Client: What is the target, and where is the site?

Consultant: It is an HxlR-type helix-turn-helix domain protein from Streptomyces. The site is a mostly helical surface with two tryptophans and several acidic side chains.

Client: The target sequence is: MQRMADRPIAKVLDTLSRRWSIPVIYAVAEGRCRFNDLHRHLEGINHKVLIETVYRLQRDGYLDGPLTAPGGRGRTEAPPYALTGLGWQLWGLIEDIDKWSKEREQYLVRAPAEFDRLAR

The starting minibinder, our first template, is: MSLLEFVDKVYSVASEVRAEVLSSAKNEEEALEIVRKILKENGMSDEVTEVFVKAVEKYYKEKEKGKGSFNRAFKSAVKEFLAKELAKQ

The two are predicted to dock like this:
Amino acid sequence: MQRMADRPIAKVLDTLSRRWSIPVIYAVAEGRCRFNDLHRHLEGINHKVLIETVYRLQRDGYLDGPLTAPGGRGRTEAPPYALTGLGWQLWGLIEDIDKWSKEREQYLVRAPAEFDRLAR
Amino acid sequence: MSLLEFVDKVYSVASEVRAEVLSSAKNEEEALEIVRKILKENGMSDEVTEVFVKAVEKYYKEKEKGKGSFNRAFKSAVKEFLAKELAKQ
Repeated sequence: MQRMADRPIAKVLDTLSRRWSIPVIYAVAEGRCRFNDLHRHLEGINHKVLIETVYRLQRDGYLDGPLTAPGGRGRTEAPPYALTGLGWQLWGLIEDIDKWSKEREQYLVRAPAEFDRLAR
Repeated sequence: MSLLEFVDKVYSVASEVRAEVLSSAKNEEEALEIVRKILKENGMSDEVTEVFVKAVEKYYKEKEKGKGSFNRAFKSAVKEFLAKELAKQ
């Protein structure tokens, strides 16, 4: 029996559970390919959090683009951010979940409300 | 070539095709010309090219209804290709 923490699904869910991973994936999929454009588009994200988010997505194999690692430095004309092949496949799974949840929104809202009502 | 390697090849050019089609194509015919040019320049097979041809066709069909999304059309075209390949098993 394999522990959940060791299974590949756990690593994918860890990526997706971070607050800004999905918004960044969506923004890059829609053609936002520069750090400043991402920062401007993603209202409320601070500069440091965006650096960390794109770095982790690159490390996890979903995103290509410039690296801003400690001790390194960016280039003015560094390549734009783009989803990798794996990143595009992940985007497709996210989009399926997003569609599934939107179609069932009333059930997702009603179920906990009904449970809470009965559990009193 | 495995289906996984095929899918990886398709996705390797997806961002470039999307960017050029959305910025430069005025209609479906121009979009198809862009697809064929980019795929030829990248050395892609006819099978890979057909996925993007189908994606463009799906995209423009949805645009006639006022709602096209290239990303969703592309995703649909990939799924359709995989379904056909798996049915051969």

Consultant: Its helices 1 and 4 face the target. All structures and outcomes here are computed, not measured, with each effect coming from a comparison of predicted interfaces.

Client: What does Y11L do?

Consultant: This mutant is predicted to bind much worse. The binder's Tyr11, in helix 1, rests against target Gly85, Trp88 and Gln89. With leucine, no reliable pose emerges, perhaps because it cannot cover the same area as the ring.

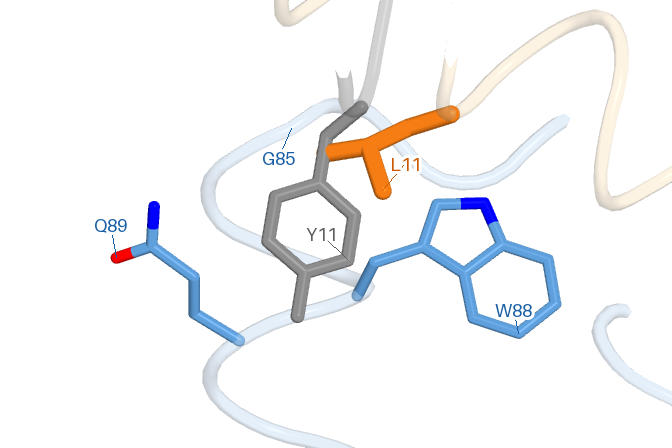
Y11L beside target Gly85, Trp88 and Gln89, with the old side chain gray, the new one orange and target residues blue. Throughout, dashed lines are the polar contacts of just the one model drawn; a bond that most other predictions lack is treated as absent in the text.

Client: And V7A?

Consultant: The modelled interaction gets far weaker. Val7, a turn earlier in helix 1, touches target Gln89. Alanine may be too short to keep that contact, though the mutant's placement is uncertain.

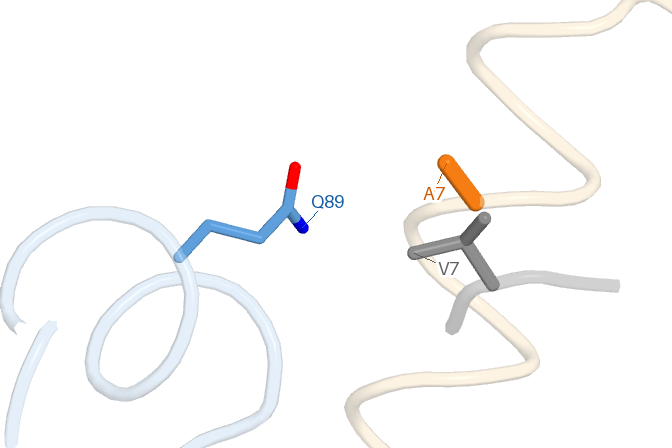
V7A beside target Gln89.

Client: What about A14Q?

Consultant: It is predicted to bind worse. Ala14 in helix 1 only grazes target Trp88, while glutamine packs against it. The added contact brings no benefit, and the contacts do not explain why.

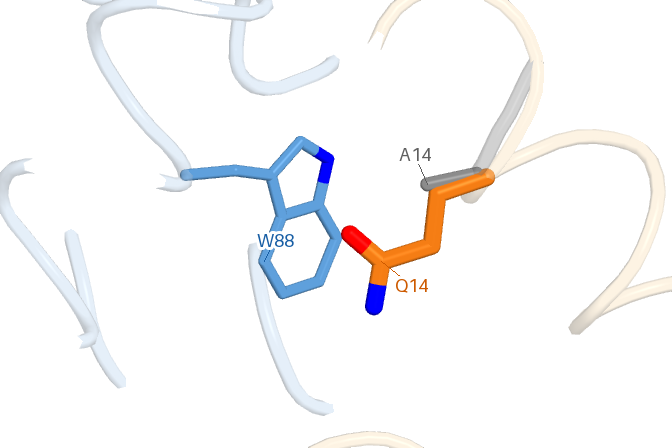
A14Q beside target Trp88.

Client: How does K75Q fare?

Consultant: Much worse binding is predicted, with no dependable pose. Lys75 in helix 4 lies against target Trp91 and Gly92, hydrogen-bonds to the Gly92 backbone, and forms salt bridges with Glu95 and Asp96. Glutamine is shorter and neutral, so the lost charge pairing is a likely cause.

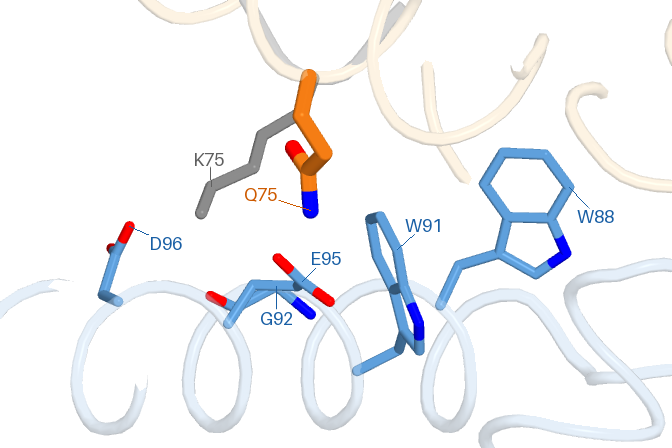
K75Q among target Trp88, Trp91, Gly92, Glu95 and Asp96.

Client: Take V7Y with R72K.

Consultant: Together they make the modelled interaction far weaker and leave the pose unresolved. Tyrosine adds bulk where Val7 meets target Gln89. In helix 4, lysine keeps the charge but alters the reach of Arg72, which packs and forms a salt bridge with target Glu95. Either change could be responsible.

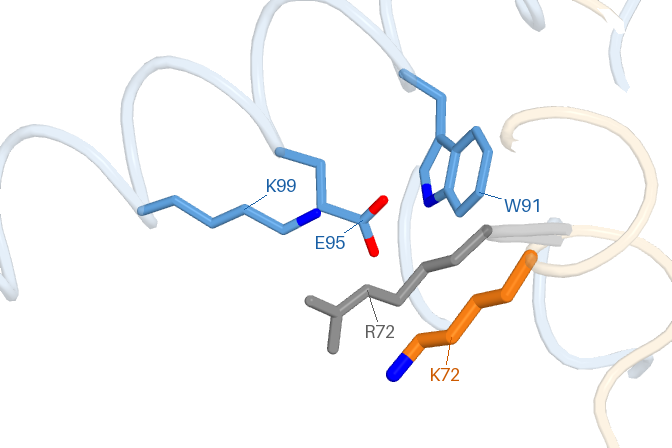
R72K near target Trp91, Glu95 and Lys99.

Client: What happens with S15L?

Consultant: The mutant is predicted to bind far worse. Ser15 in helix 1 hydrogen-bonds to target Trp88. Leucine's side chain cannot do that and may crowd the spot, but there is no trustworthy pose to confirm it.

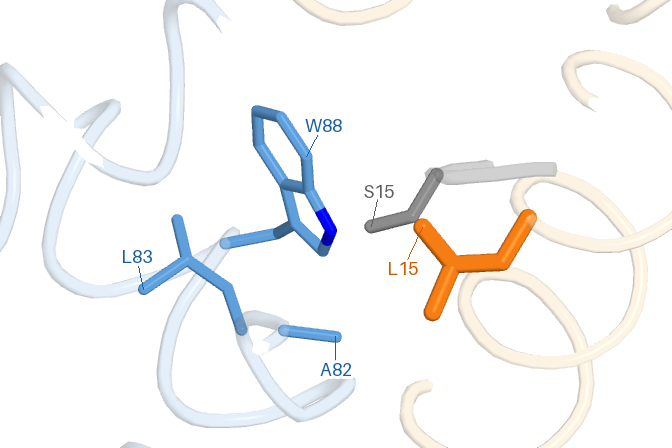
S15L near target Ala82, Leu83 and Trp88.

Client: And Y11L with R72E?

Consultant: The modelled interaction weakens sharply, and the binder has no clear placement. Glutamate replaces the salt bridge to target Glu95 with a like charge, which could repel it. But removing the Tyr11 ring is already very costly alone, so the effect of R72E is unknown.

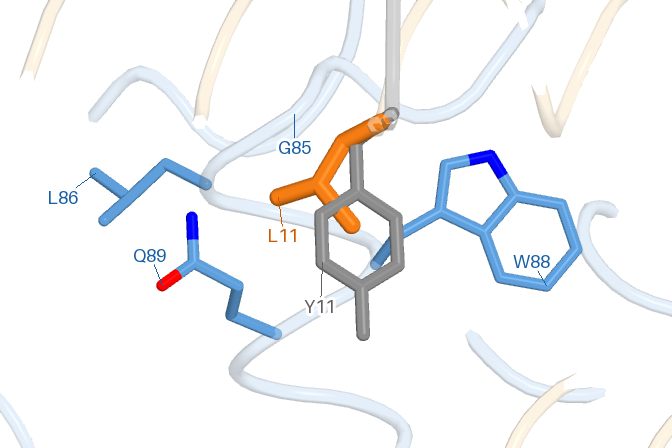
Y11L laid onto the template's pose, near target Gly85, Leu86, Trp88 and Gln89.

Client: How about Y11I with N71T?

Consultant: This pair is predicted to bind much worse, without a settled pose. Asn71 in helix 4 hydrogen-bonds to target Glu30 and the Ala29 backbone, and touches Trp88 and Trp91. Threonine has less reach, while isoleucine removes the ring at 11. Their effects cannot be separated.

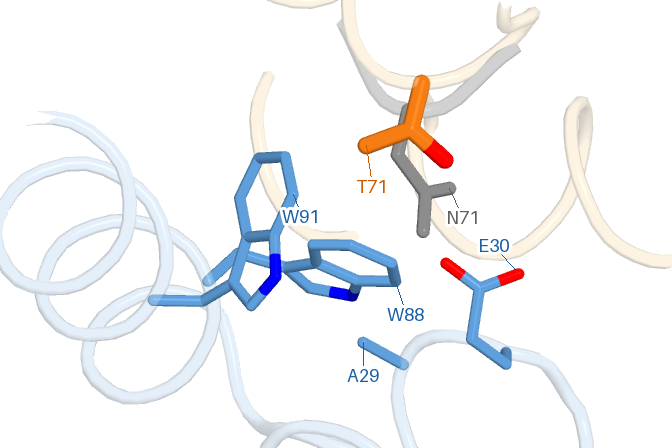
N71T laid onto the template's pose, near target Ala29, Glu30, Trp88 and Trp91.

Client: What does N71M do?

Consultant: The modelled interaction gets stronger. Methionine gives up both of asparagine's hydrogen bonds but still packs against target Trp88 and Trp91, suggesting that a flexible nonpolar chain suits those rings better. Nearby, the binder's Arg72 gains contact with Trp91 as Lys75 loses it, and its Arg18 loses packing and a backbone hydrogen bond with Glu30. This mutant becomes the template.

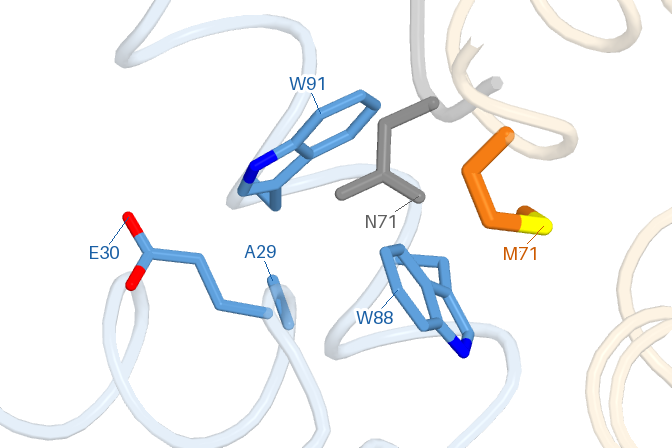
N71M among target Ala29, Glu30, Trp88 and Trp91.

Client: And R18E on that template?

Consultant: It is predicted to bind far worse. Arg18 in helix 1 hydrogen-bonds to the target's Ala29 backbone and lies against Trp88. Glutamate cannot donate that bond and would bring negative charge near Glu30, plausible reasons although the mutant's pose is unreliable.

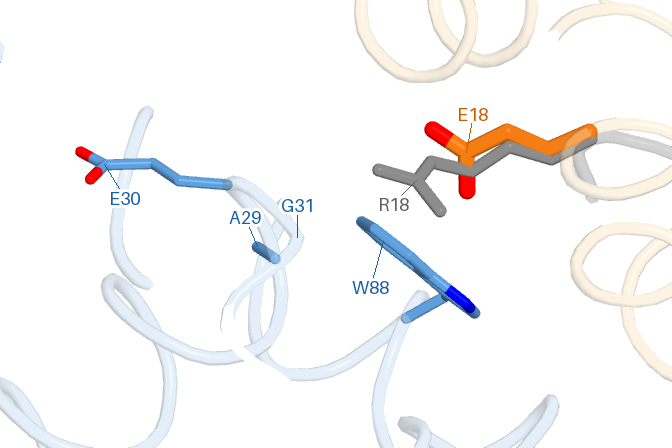
R18E laid onto the template's pose, near target Ala29, Glu30, Gly31 and Trp88.

Client: What about S15Y?

Consultant: The modelled interaction gets weaker. In this template, Ser15 hydrogen-bonds to target Trp88 and the Leu83 backbone. Tyrosine makes neither bond and only brushes Trp88, while the binder's Arg72 loses contact with Trp91. Taken with leucine, this suggests the position needs a small polar group.

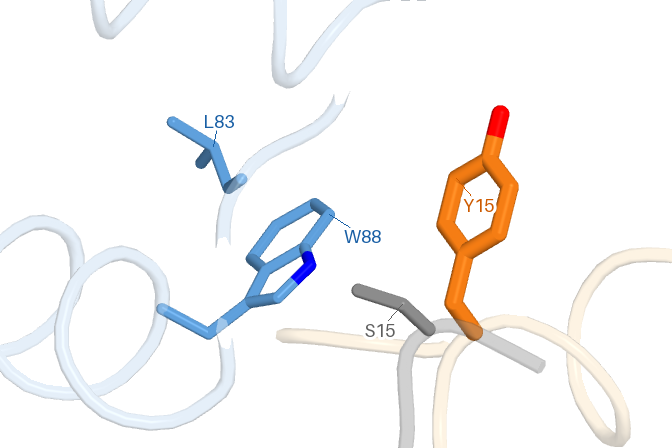
S15Y beside target Leu83 and Trp88.

Client: How does Y11T fare?

Consultant: Much worse binding is predicted, and no convincing pose forms. Threonine has a hydroxyl, like tyrosine, but is probably too short to span target Gly85, Trp88 and Gln89.

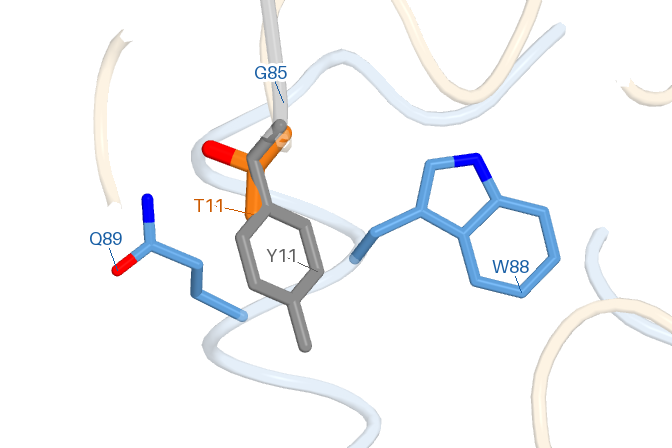
Y11T laid onto the template's pose, near target Gly85, Trp88 and Gln89.

Client: And K75Y?

Consultant: The modelled interaction becomes far weaker, with the pose in doubt. Here Lys75 packs against target Gly92, hydrogen-bonds to its backbone and forms a salt bridge with Asp96. Tyrosine, like glutamine, lacks the positive charge this acidic patch seems to need.

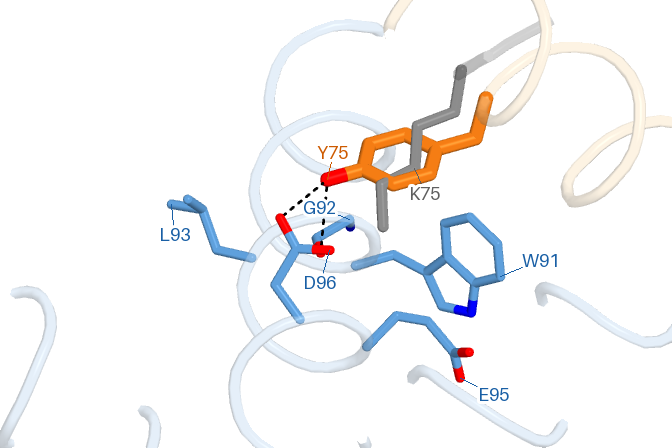
K75Y among target Trp91, Gly92, Leu93, Glu95 and Asp96.

Client: What about R18N with K75I?

Consultant: That mutant is predicted to bind much worse and cannot be placed with confidence. Asparagine may fall short of target Ala29 and Trp88, and isoleucine cannot form a salt bridge with Asp96. Two positive charges go at once, so neither change can be singled out.

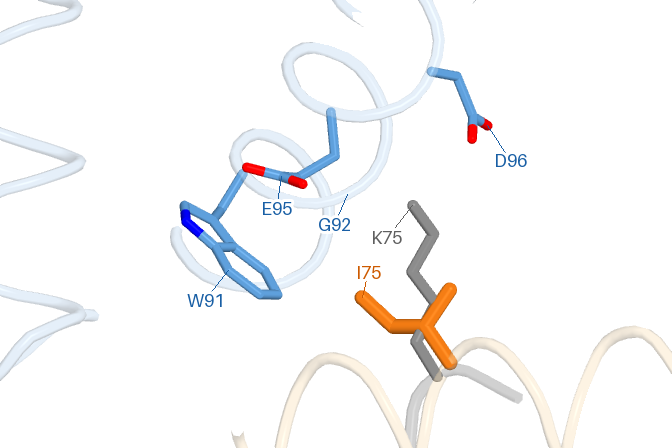
K75I near target Trp91, Gly92, Glu95 and Asp96.

Client: What does Y11S do?

Consultant: It greatly weakens the modelled interaction, leaving no firm pose. Serine offers little surface to target Gly85, Trp88 and Gln89. Since leucine and threonine also fall short, the broad ring of Tyr11 is probably what matters.

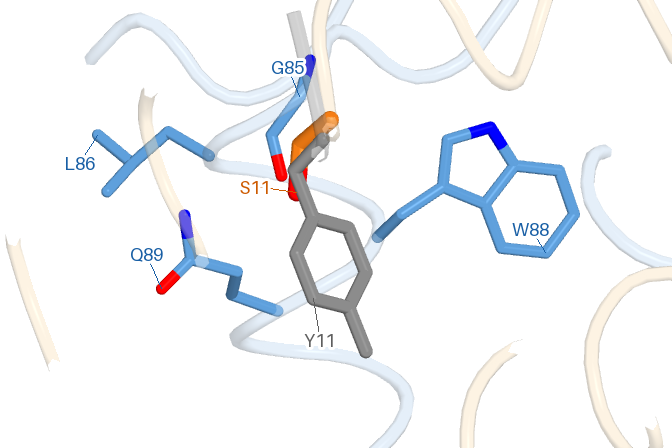
Y11S laid onto the template's pose, near target Gly85, Leu86, Trp88 and Gln89.

Client: And G68L?

Consultant: This mutant is predicted to bind much better. Gly68 in helix 4 has no consistent target contact, whereas leucine nestles against target Tyr26, Ala29, Glu30, Trp88 and Trp91. It appears to fill a vacant, largely aromatic pocket, burying nonpolar surface. The binder's Lys67 also gains contact with Glu30, while Ser15 loses its bond to the Leu83 backbone. The change joins N71M in the template.

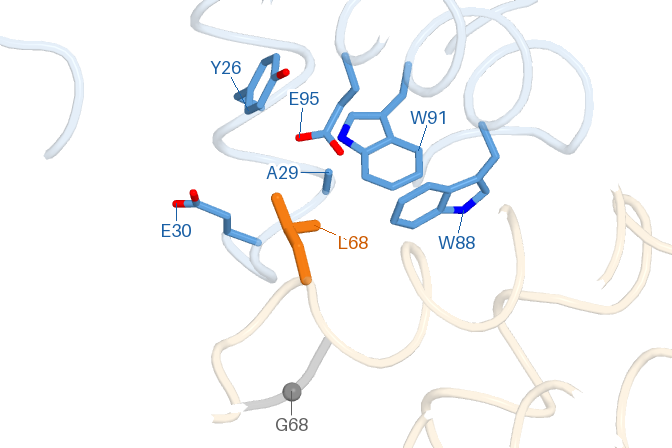
G68L with the old binder laid onto the new pose, among target Tyr26, Ala29, Glu30, Trp88, Trp91 and Glu95.

Client: How about K54R with K67P?

Consultant: The modelled interaction gets stronger. Position 54, in helix 3, makes no lasting target contact with either side chain. Proline at 67 touches target Glu30 as lysine does, and the binder's Lys75 regains contact with Trp91. Proline might stiffen the loop before helix 4, but the contacts do not settle which change helps. Both are kept.

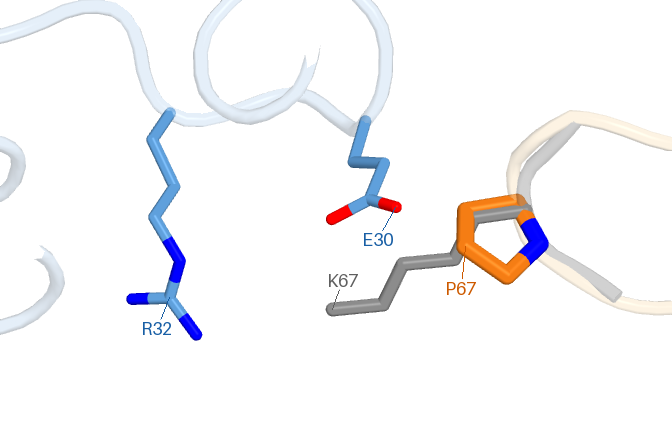
K67P beside target Glu30 and Arg32.

Client: Which design is best overall?

Consultant: The one carrying K54R, K67P, G68L and N71M. It has a confidently modelled interface and is predicted to bind far better than the start.

Its sequence is: MSLLEFVDKVYSVASEVRAEVLSSAKNEEEALEIVRKILKENGMSDEVTEVFVRAVEKYYKEKEKGPLSFMRAFKSAVKEFLAKELAKQ

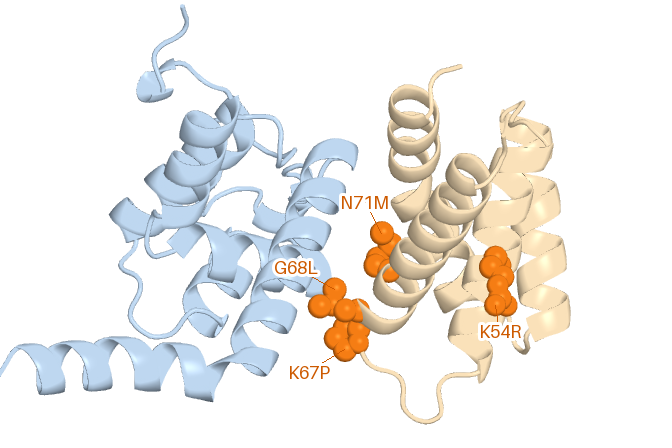
The final complex, with the target pale blue, the binder pale orange and side chains that differ from the start as orange spheres.

Client: So what does this target want from a binder?

Consultant: The predictions favor nonpolar packing around target Trp88 and Trp91, supplied by the binder's Leu68 and Met71. On helix 1, they favor the broad ring of Tyr11, a small hydrogen-bonding Ser15, and the long, positive Arg18 reaching the target's Ala29 backbone. On helix 4, they favor Lys75 facing target Asp96. The binder's Arg72 and Lys79 add salt bridges to Glu95 and Asp96, and its Asp8 hydrogen-bonds to Gln89, though none of these three is tested alone.

The predictions argue against smaller, nonaromatic side chains at 11, bulk at 15, an acid at 18 and neutral replacements at 75. They also favor valine over alanine at 7, and alanine over glutamine at 14.